# Designing a minibinder for a bacterial SprT-like domain-containing protein

Target sequence: MITDPIPRAVSSRRQYEASDARHTLELPPAEPLQQDAERLRAALEAGEAPGVRRAGQELLDHLAEFYGVPPPRLKVLGVRPHRVRDGHLESELHGDYTFATAALRVWMRTAILGKVTSYRGMLNTLLHEFAHHLDVKLFGWSETPHTRGFYWRVDALYHLALGTPADTRKPLVWIKTGTRWRIDWSRLR

Starting binder: SEEEILRLIEEFLDLYDKVHTNPDPELIKRMEEVKARLAELGVTLLIYPQIGFGPGEAAAFEDYQ

A model of the two together, with the target as the first chain:
Amino acid sequence: MITDPIPRAVSSRRQYEASDARHTLELPPAEPLQQDAERLRAALEAGEAPGVRRAGQELLDHLAEFYGVPPPRLKVLGVRPHRVRDGHLESELHGDYTFATAALRVWMRTAILGKVTSYRGMLNTLLHEFAHHLDVKLFGWSETPHTRGFYWRVDALYHLALGTPADTRKPLVWIKTGTRWRIDWSRLR
Amino acid sequence: SEEEILRLIEEFLDLYDKVHTNPDPELIKRMEEVKARLAELGVTLLIYPQIGFGPGEAAAFEDYQ
């Protein structure tokens, strides 16, 4: 995961900088959120899209209620849209958020093998796309770029939902790539 | 109309998914035409994807702590 480029337009740049600087969120009660996340885990083990959609939508509805925002509409799809180049996976789409409709899409099966995605991967994708929804509906921004603050806010919700013990939680580590920042996954394993 | 806008958004998302798999110039051209039509109707289509790149990053993402 990498941050988006800093926009050139002044108003977009101001929103980008506000997002980048906002590393924290008010957090919901942990136990109810963890119960929702556990239902999602069980639904993924069952491996059926309708059950995953129901569990994921319930989690999003409870989060939306806590933040006082309208719930996004979840769609759970099958195999990730992906590109193969020279016999190797080049890229794959994990999820997306559509600003105009508040539609939230996730794919539950990996690109090459078509396996049901991991619980941690799905939880992260759901919360990533919900963070876009919060940027729009809670913070009132007209754009929701990937910033360091954006990824920190996702990380906060992710570890809360997962029930990560505080003494084992690893902070995000950033690698600068030109004017952008990339998460160093080797340090978060 | 609102119904026309919703149909165009759904068409764009279908093309968007196909272009992720196969960046066919004709699909890209149609996708940009649909986006332009939405802009004429006063809708700026913004989609925020989460994309994994290559097996190394995809595997790291699946192992996210």

All structures and outcomes here are computed predictions, not laboratory measurements.

## 1. Y48→Q

Q: What does Y48→Q, in the binder's strand, do to the starting design?

A: Predicted binding is weaker. The tyrosine pairs its backbone with target Y97, rests against F99, H132 and T144, and hydrogen-bonds to T144's backbone. The variant cannot be placed reliably, so losing the ring's packing is only a possible cause in this setting. The starting design remains the reference, the best so far.

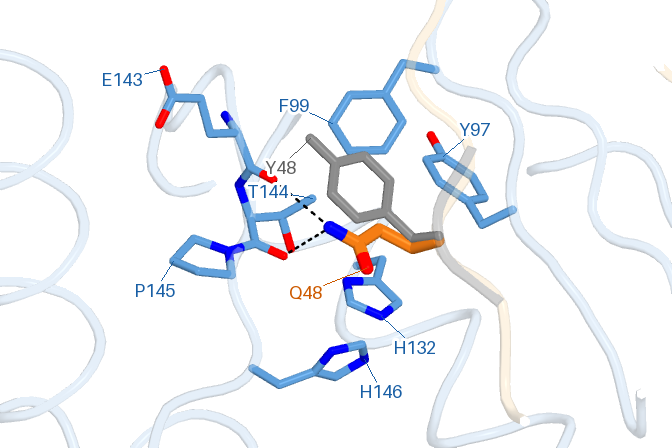
Y48→Q, with the old side chain gray, the new one orange and target residues, including F99, H132 and T144, blue. In every panel, a dashed line is a polar contact in that particular model; the text goes by what most predictions agree on, which may be fewer bonds.

## 2. D17→T/G52→L

Q: How does D17→T/G52→L, in the first helix and the strand, fare?

A: It is predicted to bind far better and becomes the reference. Binder D17 forms a salt bridge with target R105 but sits near the negative D96. Threonine hydrogen-bonds to R105 without that repulsion. Binder L52 keeps the backbone pairing with target E92 and adds packing against H94, while binder F61 gains contact with target G121. Either mutation, or both, could be responsible.

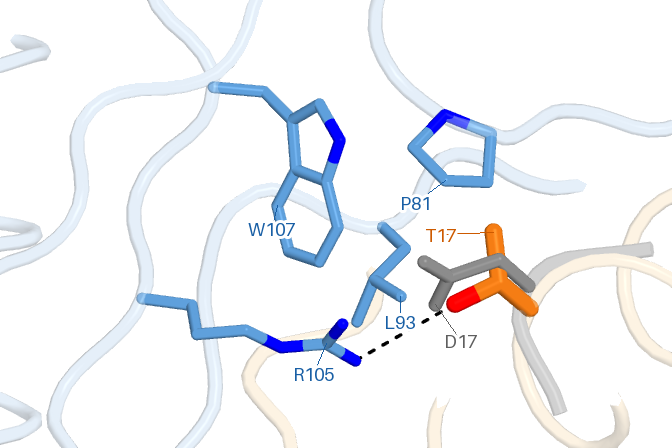
D17→T beside target P81, L93, R105 and W107.

## 3. L45→K/P55→D/E57→D

Q: What about L45→K/P55→D/E57→D, in the loop before the strand and in the third helix?

A: Predicted affinity is much lower. In the reference, L45 grazes target T98, P55 lies against target L89, and E57 hydrogen-bonds to target M1's backbone. Two nonpolar residues become charged and an acid shortens, but no dependable structure shows which matters.

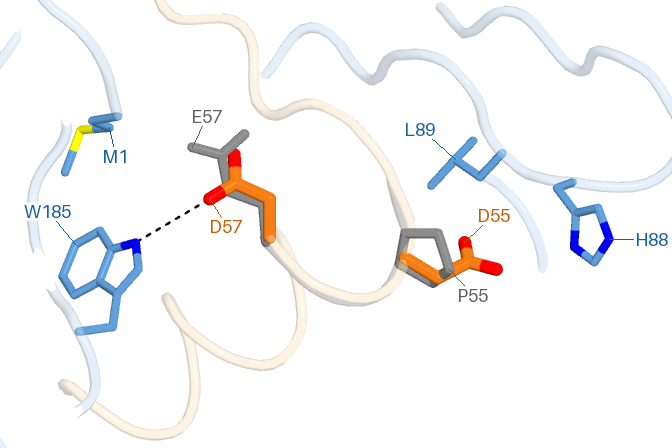
P55→D/E57→D near target M1, H88, L89 and W185.

## 4. L45→N

Q: Does the lone loop mutation L45→N make a difference?

A: It is expected to hurt badly. Leucine only brushes target T98, and the variant's placement is uncertain, so the contacts do not explain the loss.

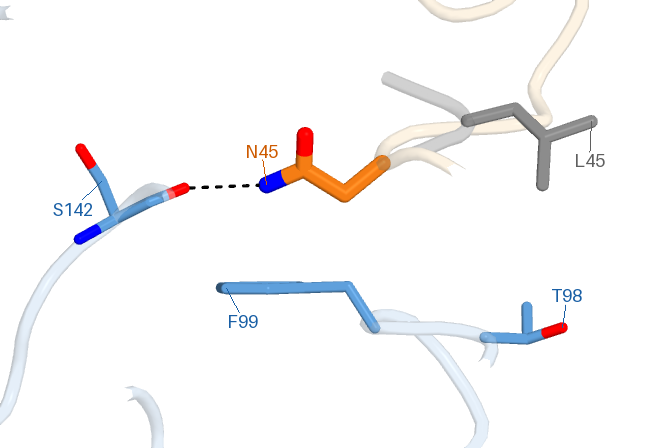
L45→N with target T98, F99 and S142.

## 5. Y48→G

Q: What happens when Y48→G removes a side chain from the strand?

A: The design is predicted to bind far worse, and no reliable complex emerges. Glycine cannot replace tyrosine's packing against target F99, H132 and T144, and its flexibility may loosen the strand.

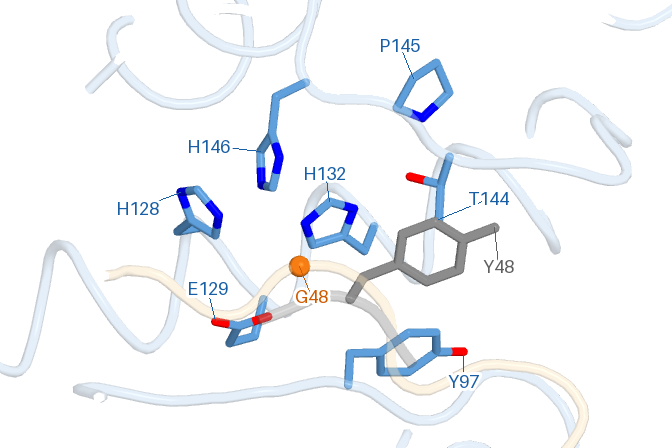
Y48→G among target Y97, H132, T144 and H146.

## 6. L13→W/L45→M/L52→N

Q: What follows from L13→W/L45→M/L52→N, spanning first helix, loop and strand?

A: Predicted binding is much weaker. The reference sets L13 against target R105 and L52 against target H94, with L45 at the fringe. Tryptophan may crowd its site and asparagine may pack poorly, but the new arrangement is uncertain and the effects are inseparable.

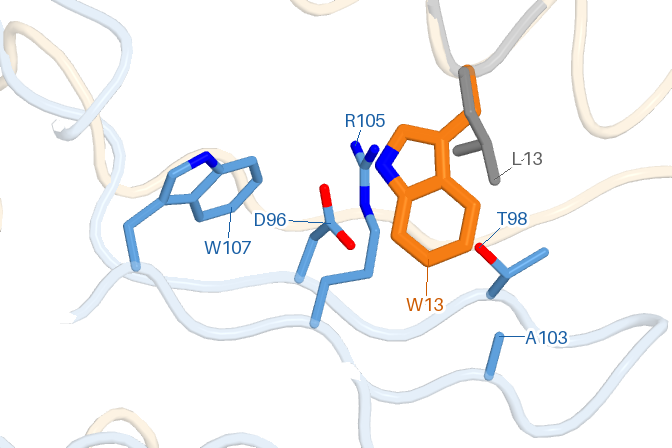
L13→W, overlaid on the reference pose, near target D96, R105 and W107.

## 7. P55→K

Q: How does P55→K, at the start of the third helix, compare?

A: It is predicted to be very harmful. Proline touches target L89, and its rigid ring suits the beginning of a helix. Flexible, charged lysine may sacrifice both benefits, as aspartate may in trial 3, although neither variant has a trustworthy pose.

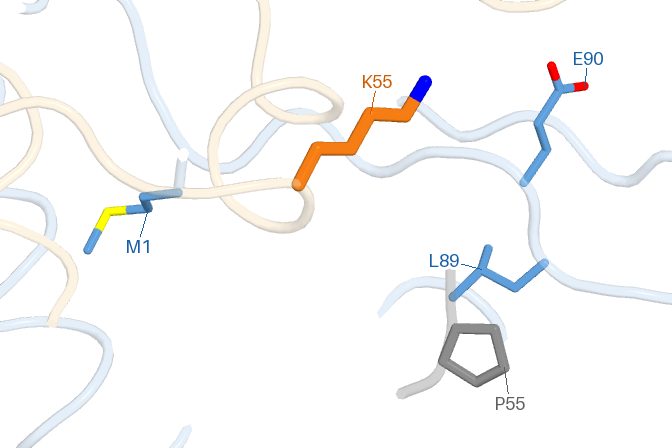
P55→K, overlaid on the reference pose, near target M1, L89 and E90.

## 8. L45→G/E62→L/Q65→H

Q: What does L45→G/E62→L/Q65→H do in the loop, third helix and tail?

A: It leaves predicted affinity far lower. In the reference, E62 hydrogen-bonds to target S118, and Q65 to target R120 and Y158. Leucine's side chain cannot hydrogen-bond, histidine has a different reach, and glycine may slacken the loop. With the complex unresolved, each is only a candidate cause.

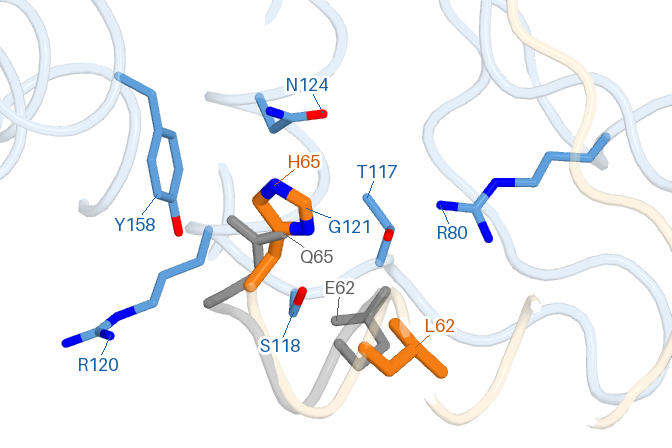
E62→L/Q65→H near target R80, S118, R120 and Y158.

## 9. I47→E/E57→D/F61→V

Q: What is the effect of I47→E/E57→D/F61→V, in the strand and third helix?

A: This variant is predicted to bind much worse. Binder I47 contacts target D96, which could repel a glutamate. Valine would fill less of the space binder F61 occupies among target H94, G121, N124 and W185, and aspartate might fall short of target M1. No reliable pose tests these inferences.

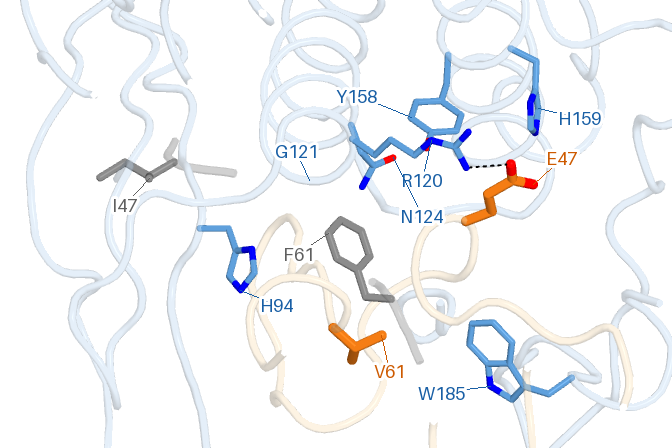
I47→E/F61→V with target H94, G121, N124 and W185.

## 10. Y48→H/L52→F/E57→D

Q: How does Y48→H/L52→F/E57→D, also in the strand and third helix, turn out?

A: Predicted binding is far weaker. Binder H48 keeps target Y97, H132 and T144 but loses F99, and its hydrogen bond moves from T144's backbone to E143's. Binder F52 retains leucine's contacts. Binder D57 loses the bond to target M1, and binder F61 leaves target G121. Those losses plausibly contribute, though no mutation is isolated.

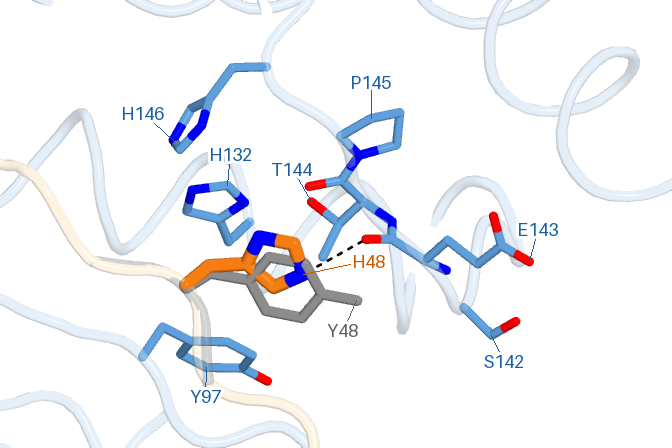
Y48→H beside target Y97, H132, E143 and T144.

## 11. E10→I

Q: What if E10→I puts a nonpolar residue on the first helix?

A: It is expected to hurt greatly. Glutamate only skims target K75, and isoleucine finds no steady partner. Further along, binder T17 loses its bond to target R105 and binder H20 its packing against target P81, suggesting an indirect shift of the helix.

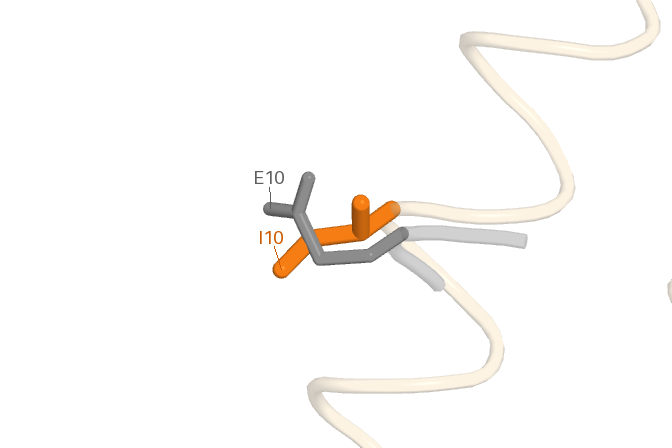
E10→I, with the old binder overlaid on the new pose and no target residue close enough to draw.

## 12. I51→L/F53→L

Q: Where does I51→L/F53→L, within the strand, leave the design?

A: Its predicted affinity is much lower. Binder I51 lightly touches target S91, E92 and L93, while binder F53 rests on S91. Leucine favors strands less than either residue, which might matter, but these sparse contacts and an unreliable new pose explain little.

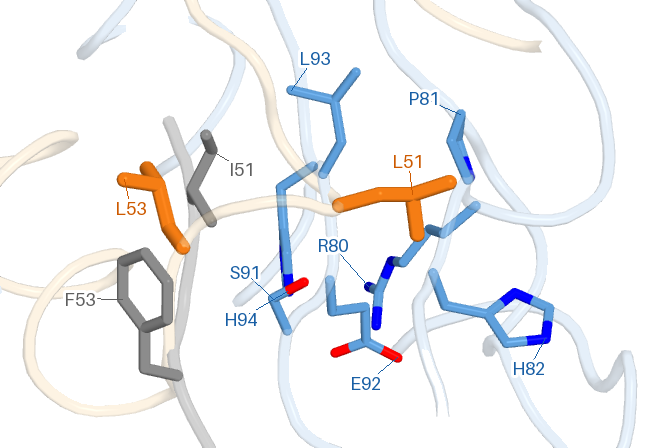
I51→L/F53→L, overlaid on the reference pose, along target S91, E92, L93 and H94.

## 13. E62→W

Q: What comes of E62→W in the third helix?

A: It is predicted to bind worse. Tryptophan trades the hydrogen bond to target S118 for packing against H94 and G121. Meanwhile binder Q50 stops packing against target H94, binder H20 leaves target L93, and binder Y48 loses its bond to target T144. The bulky ring may displace useful contacts.

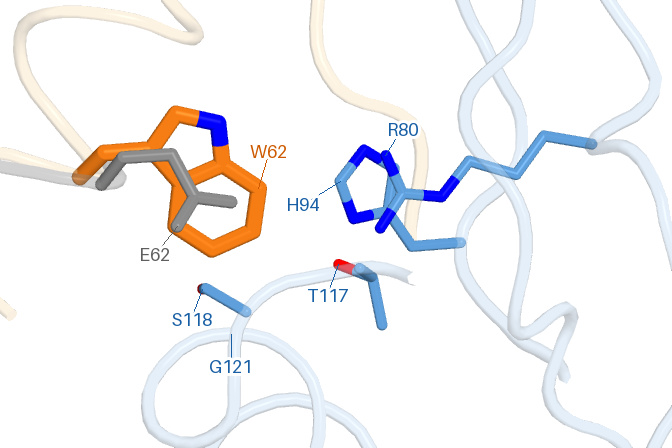
E62→W among target R80, H94, S118 and G121.

## 14. A58→I

Q: And A58→I, in the same helix?

A: Predicted binding is stronger, making this the reference. Alanine hardly reaches target E92, whereas isoleucine lies against both L89 and E92. The larger side chain probably fills spare room, outweighing a new closeness between the negative charges of binder E62 and target E92.

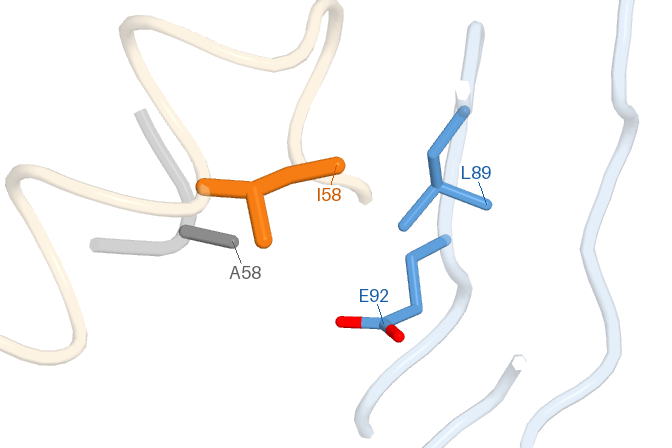
A58→I beside target L89 and E92.

## 15. L45→N/Y48→Q/F61→Y

Q: What does L45→N/Y48→Q/F61→Y do across loop, strand and third helix?

A: The combination is expected to help and is carried forward. Binder N45 now rests against target F99. Binder Q48 preserves tyrosine's packing and backbone pairing while adding hydrogen bonds to target D4, H146 and T144's backbone. Binder Y61 adds packing against target M1 and hydrogen bonds to T125. Binder I47 also shifts from target D96 to Y97 and T98.

L45→N and Y48→Q are each predicted to be harmful alone in earlier references, so their effects appear to depend on the surrounding sequence.

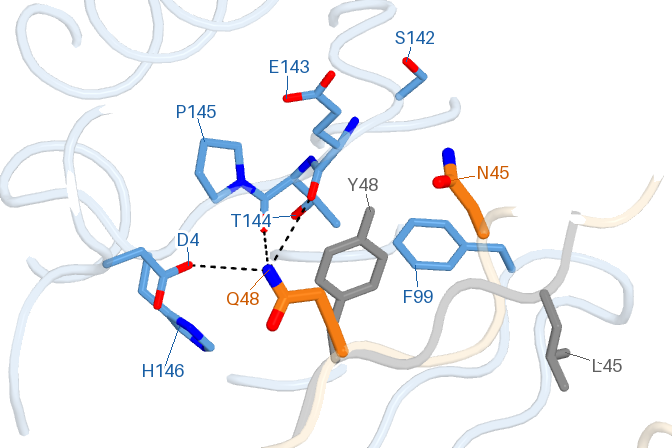
L45→N/Y48→Q near target D4, F99, T144 and H146.

## 16. Y61→F

Q: What happens when Y61→F removes the hydroxyl from this third-helix ring?

A: Predicted affinity is about the same, and the reference keeps Y61. Phenylalanine loses the bonds to target T125 but retains all the packing, while binder Q50 and Q65 gain contacts. The hydroxyl seems dispensable, which points to the N45/Q48 pair as the likely source of trial 15's gain.

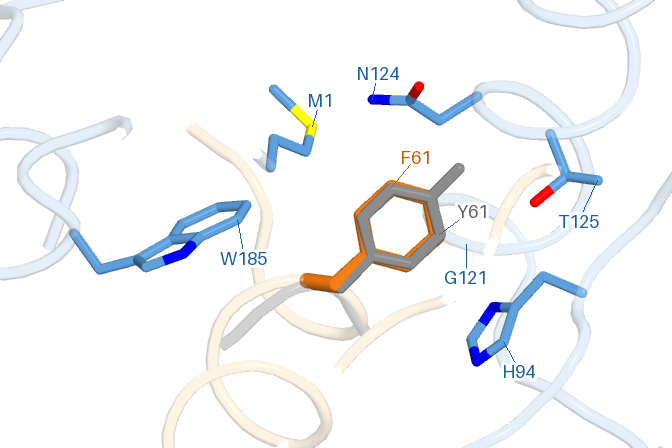
Y61→F among target H94, G121, N124, T125 and W185.

## What the predictions favor

The best design carries D17→T/L45→N/Y48→Q/G52→L/A58→I/F61→Y. It is predicted to bind far better than the start, with a confidently modelled interface.

Final binder: SEEEILRLIEEFLDLYTKVHTNPDPELIKRMEEVKARLAELGVTNLIQPQILFGPGEIAAYEDYQ

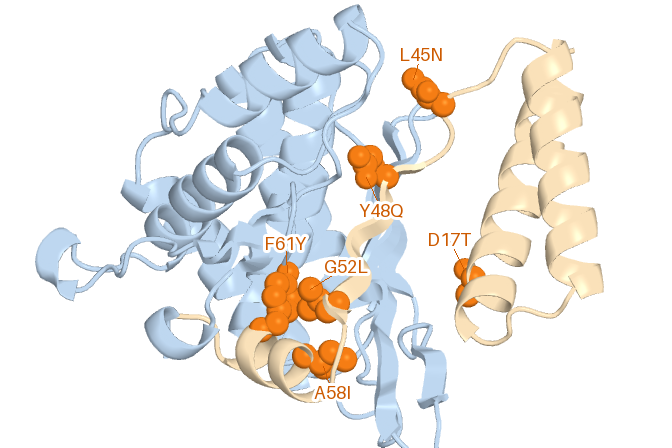
The final complex, with the target pale blue, the binder pale orange and side chains that differ from the start as orange spheres.

The predictions favor a binder whose residues 46 to 54 pair, backbone to backbone, along target E90 to F99. Within that stretch, Q50 hydrogen-bonds to target T125 and H128, and L52 covers target H94. Binder position 48 suits a side chain that reaches target F99, H132 and T144: tyrosine, or glutamine when accompanied by N45 in the I58 background.

On one flank, the first helix meets target P81 to R83 and R105, with a neutral, polar T17 avoiding repulsion from target D96. On the other, the favored binder has a larger nonpolar residue at 58 against target L89, phenylalanine or tyrosine at 61 against target H94 and W185, and glutamate at 62 for target R80 and S118. Binder Y64 lies against target Y158, W185 and L188.

The predictions argue against glycine at binder position 48, lysine at 55, tryptophan at 62, isoleucine at 10, and introducing N45 or Q48 alone. Shortening E57 and replacing I51 and F53 with leucine are also suspect, though tested only in combinations. Even residues with little target contact, such as binder E10 and L45, are not necessarily free to change.